# Side-chain replacements in a nanobody against a DUF86 protein

The target is a DUF86 domain-containing protein from Sphingobacteriaceae.

Target sequence: MRNDTLNDKTRLLHILEAISEIESYIITVDHSTFLDSSLVRNATLMQIQVIGEAVSHLSESLKSQSPEAEWRQIRSTRNIIAHQYFGIDFEIVWDIASVKLPIFKNQVQHILATSFNEPF

Starting nanobody, numbered sequentially along the chain: QVQLVESGGGLVQAGGSLRLSCAASGFTSSINIRYWYRQAPGKEREWVAAIYTGNGRTEYADSVKGRFTISRDNAKNTVYLQMNSLKPEDTAVYYCYVLDWKKYWGQGTQVTVSA

A model of the two together, with the target as the first chain:
Amino acid sequence: MRNDTLNDKTRLLHILEAISEIESYIITVDHSTFLDSSLVRNATLMQIQVIGEAVSHLSESLKSQSPEAEWRQIRSTRNIIAHQYFGIDFEIVWDIASVKLPIFKNQVQHILATSFNEPF
Amino acid sequence: QVQLVESGGGLVQAGGSLRLSCAASGFTSSINIRYWYRQAPGKEREWVAAIYTGNGRTEYADSVKGRFTISRDNAKNTVYLQMNSLKPEDTAVYYCYVLDWKKYWGQGTQVTVSA
């Protein structure tokens, strides 16, 4: 419990790094280009899974301080994405990358600035 | 539960205008991706327009650029499709579609453009 705060900080920084990677992949593409690019969509999917894994290790104390964040959905992205019988639903991957993660990024930056004194 | 209710369809002469509405309810947040699709008889459903309700970004199919405008009213959790300079080939059932962690489809509204 006492070391959860230090571990939480490291995981939040890893989350921001993964979001930054996704931003670099999609900054020049629209929805249709994303769906047509196997490299871009699979690289994005990989980073979303990295984010979900990091969220799964965050303390409940941290998550309870920011209940507006969609912690459960972010953690469970594999289940949300893979409900298709024949593979990955990349339209949902696009929703996460282009809508959900920008919001989540701001929430993570706020937590770092206020709870860990890491301004961004 | 999530509900999407389309309205505003009807019969209009070529060159005329119609405004479609899609009222959404049951979403936790009004921030998502909203779409209009259409399906003409005997054809596959095709994308028409999209709006990202968080920042207002819009995208249009080439066939409707300059004639159709997608817009939003976040207070009413509603998106609109303003259709101007209508052509007979715009005749279709128009569907509201929302992408928000899952895919949600409306029931559709008929638009008929007479020559």

All structures and outcomes here are computed predictions, not measurements, and real binding may differ.

1. What does Y52F do to the starting design, our first baseline? The mutant scores below it. The binder's Tyr52, in CDR2, hydrogen-bonds to target Trp94 and rests against target Val99. Phenylalanine keeps the ring but lacks the hydroxyl, and no reliable binding pose emerges, suggesting that the hydrogen bond matters in this setting.

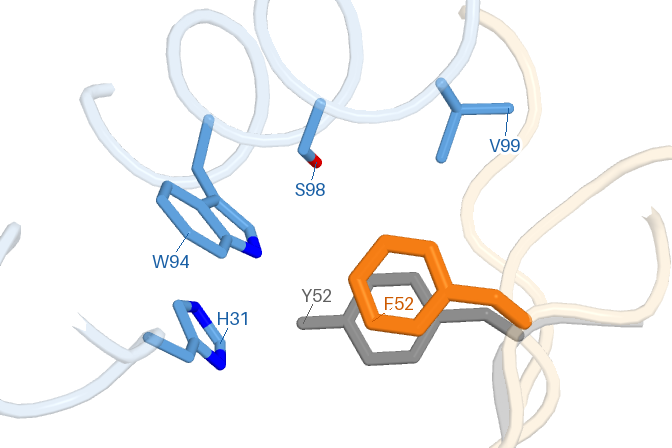
Y52F near target His31, Trp94, Ser98 and Val99, with the old side chain gray, the new one orange and target residues blue. Here and below, any dashes link polar atoms that lie close in one sampled model; only those that persist from model to model count as bonds in the text.

2. How does the pair N32L+E59W fare? It is predicted to be deleterious. In the binder, Asn32 of CDR1 only grazes target Val99, while Glu59 of CDR2 lies near the similarly charged target Asp30. Removing that repulsion sounds helpful, yet the mutant has no dependable pose, and either replacement could be responsible.

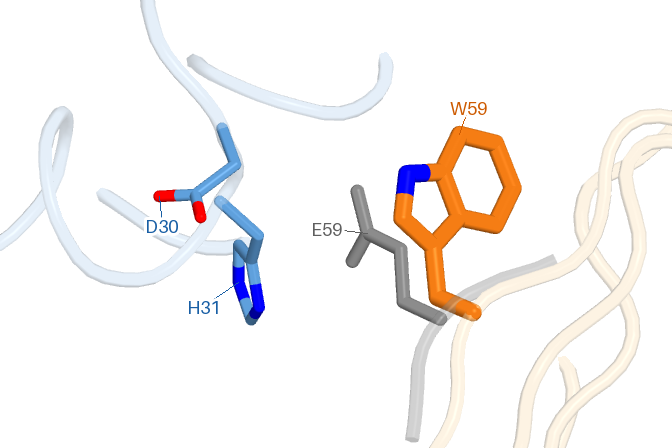
E59W beside target Asp30 and His31.

3. And E59W by itself? This too scores below the baseline, with an uncertain placement. Relieving the charge conflict with target Asp30 is not enough, perhaps because the bulky indole is hard to accommodate among its present neighbors.

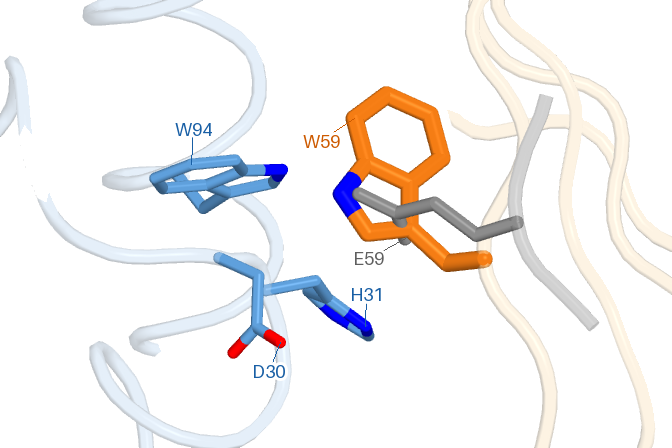
E59W with target Asp30, His31 and Trp94.

4. What happens with Y35G+Y52F+E59W? The combination scores above the baseline and takes its place. The binder's Tyr35, in CDR1, hydrogen-bonds to and packs against target His31; glycine gives that up, and the binder's Trp59 and framework Trp47 meet His31 instead. Phe52 stays on target Val99, while binder Tyr37 gains a hydrogen bond to target Glu91 and Tyr97 gains packing against it. Some contacts go, including binder Ile31 with target Ile103. Since Y52F and E59W each lose ground alone, removing Tyr35 plausibly makes room for a different fit, though Y35G is not tested separately.

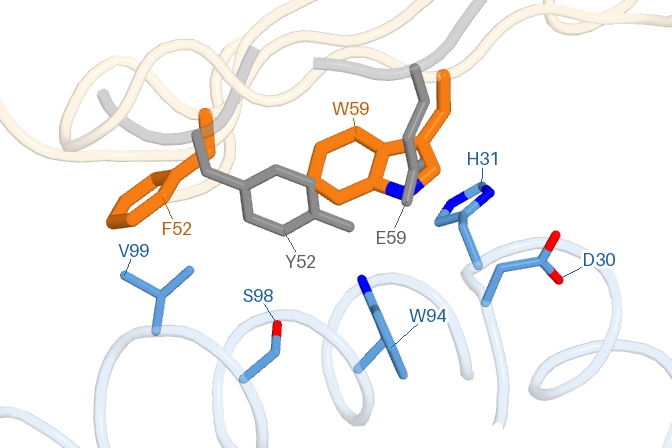
Y52F and E59W among target Asp30, His31, Trp94, Ser98 and Val99.

5. Does K102G, in CDR3, make a difference? It is predicted to be beneficial and is carried forward. Lysine and glycine alike merely brush target Ile92, so the contacts do not explain the gain. Glycine may let the loop bend more comfortably.

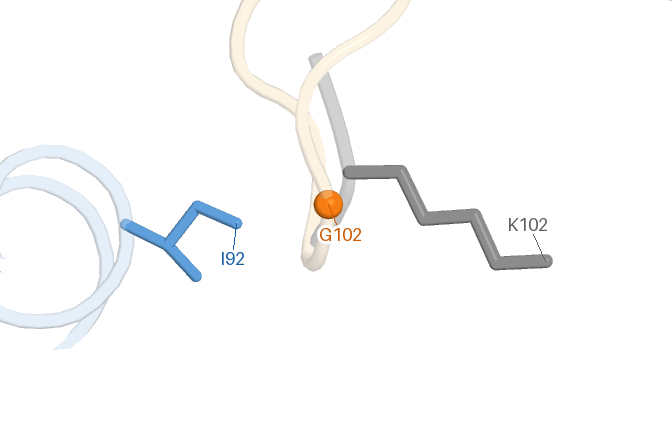
K102G next to target Ile92.

6. What about L99I+W101M, also in CDR3? The mutant scores far below the baseline and has no reliable pose. The binder's Leu99 packs against target Glu91 and Asp95. Its Trp101 hydrogen-bonds to target Glu70 and nestles among Glu70, Gln73, Ile74, Ile96 and Lys100. Methionine offers neither the broad ring nor its NH donor, making it the likelier cause, although the two replacements are not separated here.

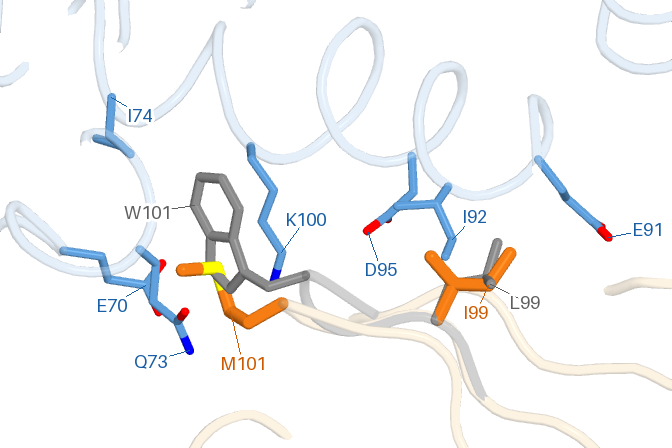
W101M and L99I laid onto the baseline's pose, near target Glu70, Gln73, Ile74, Glu91, Asp95 and Lys100.

7. Where does F52Q+L99W+K103R land? Far below the baseline, with no convincing placement on the target. Glutamine puts a polar group where Phe52 covers target Val99, and tryptophan greatly enlarges Leu99. Arginine keeps the charge of CDR3's Lys103, which forms salt bridges with target Asp89 and Glu91, but changes its reach and shape. Any of these could contribute.

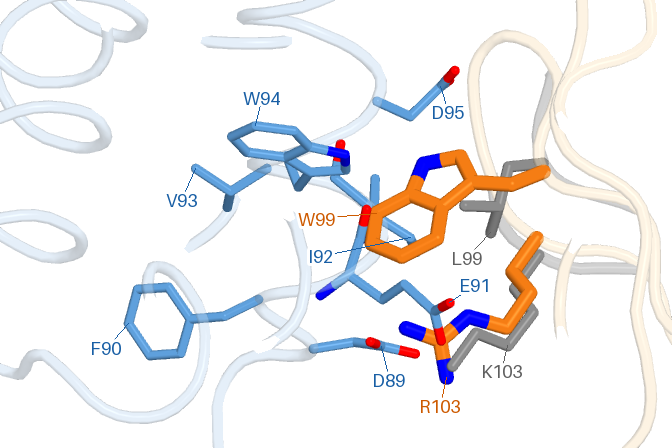
L99W and K103R laid onto the baseline's pose, near target Asp89, Glu91, Ile92, Trp94 and Asp95.

8. How does F52L+Y97T compare? It is predicted to be strongly deleterious, and the pose becomes uncertain. Leucine remains hydrophobic but lacks the flat face that Phe52 presents to target Val99. Threonine keeps a hydroxyl but is probably too short to reach target Glu91, which CDR3's Tyr97 both hydrogen-bonds to and leans on. The loss cannot be assigned to either alone.

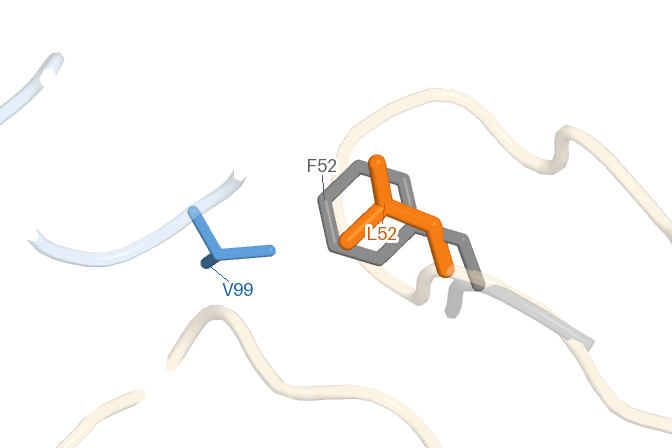
F52L beside target Val99.

9. What follows from I31F+W59S? The mutant scores above the baseline and succeeds it. Binder position 31, in CDR1, has no lasting target contact before or after. Ser59 keeps the packing that tryptophan makes on target His31 and adds hydrogen bonding to target Ser32, including its backbone. Binder Ile33 also gains contact with target Asp95, as does the backbone of Trp101. A small hydroxyl seems to suit this polar edge, though Phe31 may contribute indirectly.

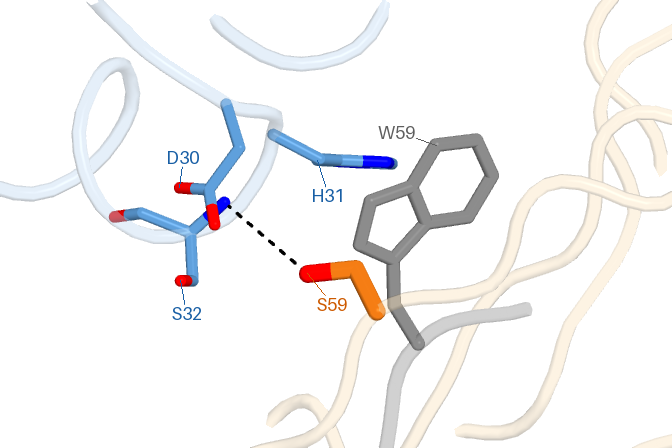
W59S with target Asp30, His31 and Ser32.

10. What does N32L do on its own? It is predicted to be beneficial, and joins the baseline. Asn32 has no persistent target contact at this stage, leucine just skims target Lys100, and the backbone hydrogen bond from binder Trp101 to target Asp95 disappears. These changes do not account for the gain. The earlier loss with N32L+E59W may have come from its partner, which also loses alone.

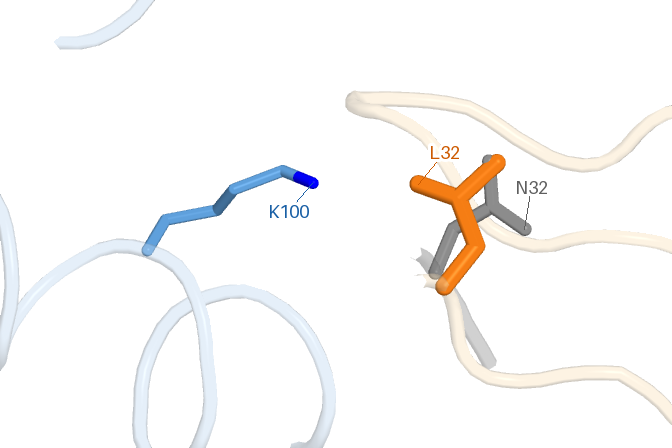
N32L near target Lys100.

11. Does swapping isomers, in I33L+L99I, matter? The mutant scores below the baseline. In CDR1, Ile33 touches target Asp95 and Val99, whereas leucine keeps only Asp95. Ile99 retains target Glu91 and Asp95 and adds Ile92, while binder Ser59 shifts its hydrogen bonding from target Ser32 to His31. The lost hydrophobic contact with Val99 is one possible cause. The pose survives Ile99, which points toward W101M as the main problem in mutant 6.

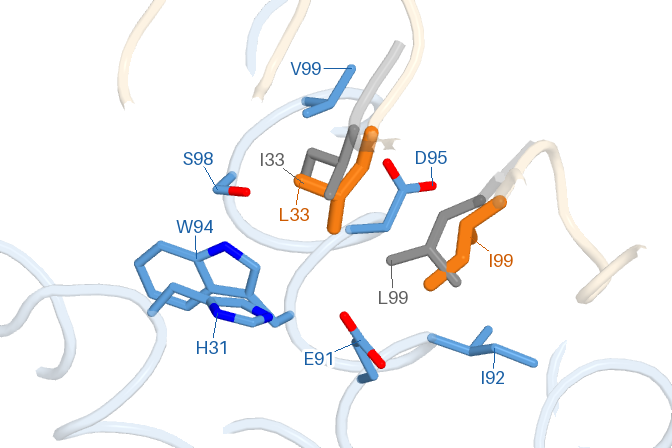
I33L and L99I near target His31, Glu91, Ile92, Asp95 and Val99.

12. What about a larger side chain there, I33Y? It is predicted to be neutral, and the baseline keeps Ile33. Tyrosine holds on to target Val99, reaches His31 and Trp94, and hydrogen-bonds to Trp94. However, it gives up Asp95, and binder Ser59 again trades target Ser32 for His31. Gains and losses appear to cancel.

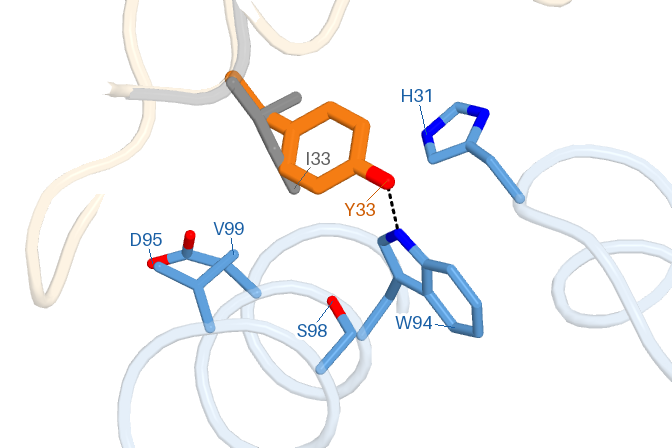
I33Y among target His31, Trp94, Asp95, Ser98 and Val99.

13. How does W101T score? Far below the baseline, with no trustworthy pose. Trp101 spans target Gln73, Ile74, Ile80, Ile96 and Lys100 while packing against and hydrogen-bonding to Glu70. Threonine can fill little of that largely hydrophobic pocket. This single replacement supports reading the indole as an anchor.

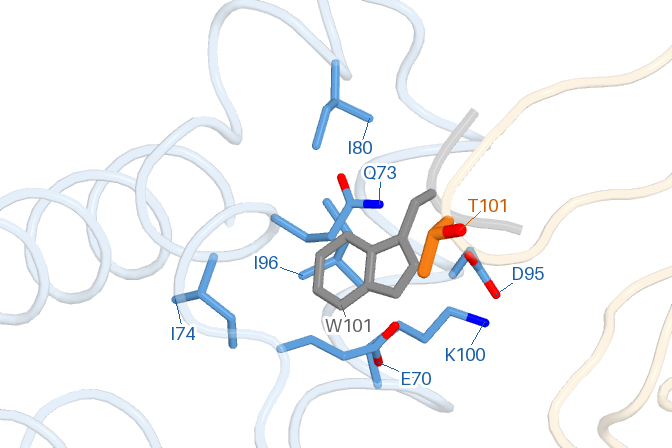
W101T laid onto the baseline's pose, with target Glu70, Gln73, Ile74, Ile80, Ile96 and Lys100.

14. What is the effect of L99F? It is predicted to be strongly deleterious, leaving the binder without a settled position. Leu99 lies against target Glu91 and Asp95, about a helical turn apart. Phenylalanine is also hydrophobic, so the likely difficulty is fitting a larger, rigid ring against that helix.

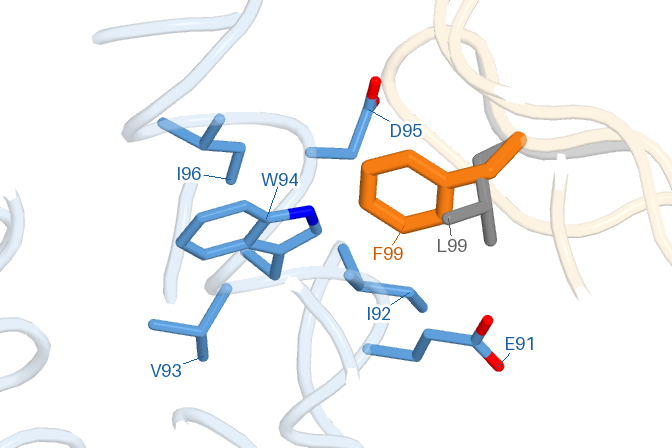
L99F laid onto the baseline's pose, near target Glu91, Ile92, Trp94 and Asp95.

15. The target is acidic here, so how does S59N+L99K+D100R fare? It scores far below the baseline and yields no reliable pose. Lysine might pair with target Glu91 or Asp95, but it sacrifices leucine's compact packing. Arginine turns the salt bridge between CDR3's Asp100 and target Lys100 into a potential repulsion, and asparagine may disturb Ser59's hydrogen bonding to target Ser32. Their individual effects are unknown.

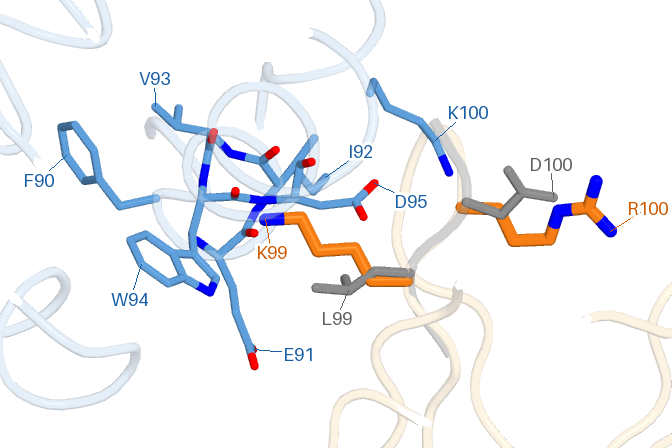
L99K and D100R laid onto the baseline's pose, near target Glu91, Asp95 and Lys100.

16. What does L99P bring? A score far below the baseline, and an uncertain pose. Proline has less reach toward target Glu91 and Asp95, lacks a backbone NH and restricts the chain. It may therefore distort the loop that presents the binder's Trp101.

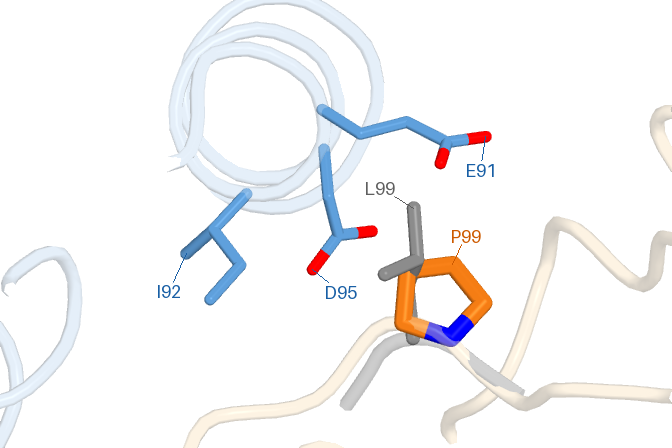
L99P laid onto the baseline's pose, beside target Glu91, Ile92 and Asp95.

17. And L99Y? It is predicted to be strongly deleterious as well. A hydroxyl could in principle hydrogen-bond to target Glu91 or Asp95, but no dependable pose appears. As with phenylalanine, the ring probably does not fit the space leucine occupies.

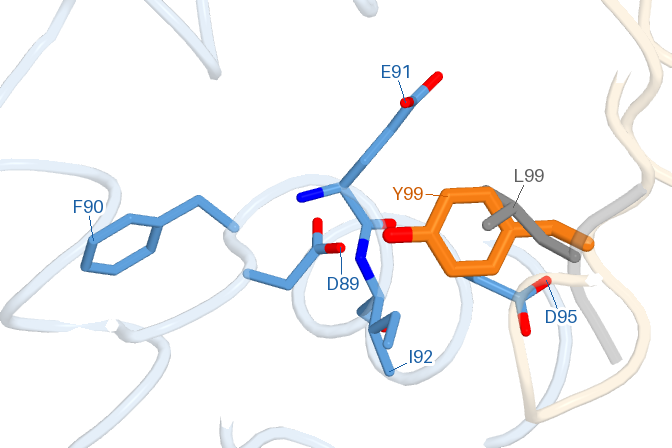
L99Y laid onto the baseline's pose, near target Asp89, Glu91, Ile92 and Asp95.

18. What happens with K103N? The mutant scores far below the baseline, and its placement is doubtful. The binder's Lys103 forms salt bridges with target Asp89 and Glu91 and lays its chain against Glu91. Asparagine is shorter and uncharged, so this acidic patch probably loses an important partner.

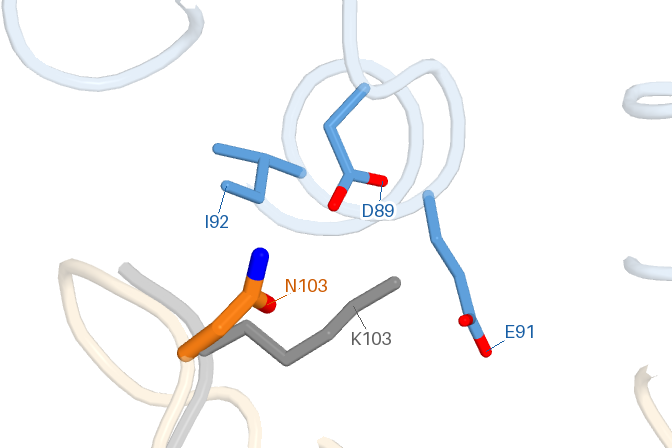
K103N laid onto the baseline's pose, with target Asp89, Glu91 and Ile92.

The best design overall is mutant 10, which carries I31F+N32L+Y35G+Y52F+E59S+K102G relative to the start. It scores far above the starting nanobody, and its interface is predicted with confidence.

Final sequence: QVQLVESGGGLVQAGGSLRLSCAASGFTSSFLIRGWYRQAPGKEREWVAAIFTGNGRTSYADSVKGRFTISRDNAKNTVYLQMNSLKPEDTAVYYCYVLDWGKYWGQGTQVTVSA

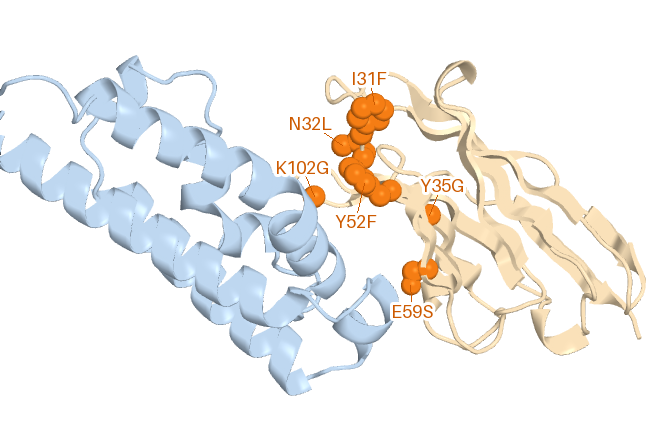
The final complex, with the target pale blue, the binder pale orange and the side chains that differ from the start shown as orange spheres.

What, then, does this target want from a binder? The predictions favor a CDR3 with tryptophan at 101, filling the pocket around target Ile74, Ile80 and Ile96 and donating a hydrogen bond to Glu70. They favor a medium-sized aliphatic side chain at binder position 99, with leucine the best supported, and lysine at 103 facing target Asp89 and Glu91. The binder's Tyr37 and Tyr97 also hydrogen-bond to Glu91, and its Asp100 pairs with target Lys100, although none of these three is tested alone.

Elsewhere, the favored designs cover target Val99 with phenylalanine at 52 and isoleucine at 33, where tyrosine does about as well. Around target His31 and Ser32, they combine glycine at 35 and serine at 59 with packing from the binder's Trp47 and Ala50. Leu32 and Gly102 help for reasons the contacts leave open.

The predictions argue against shrinking Trp101, placing an aromatic ring or proline at 99, or trading Lys103 for a short, neutral side chain. They also caution against judging a replacement apart from its neighbors, since Y52F and E59W each score below the baseline alone but above it together with Y35G.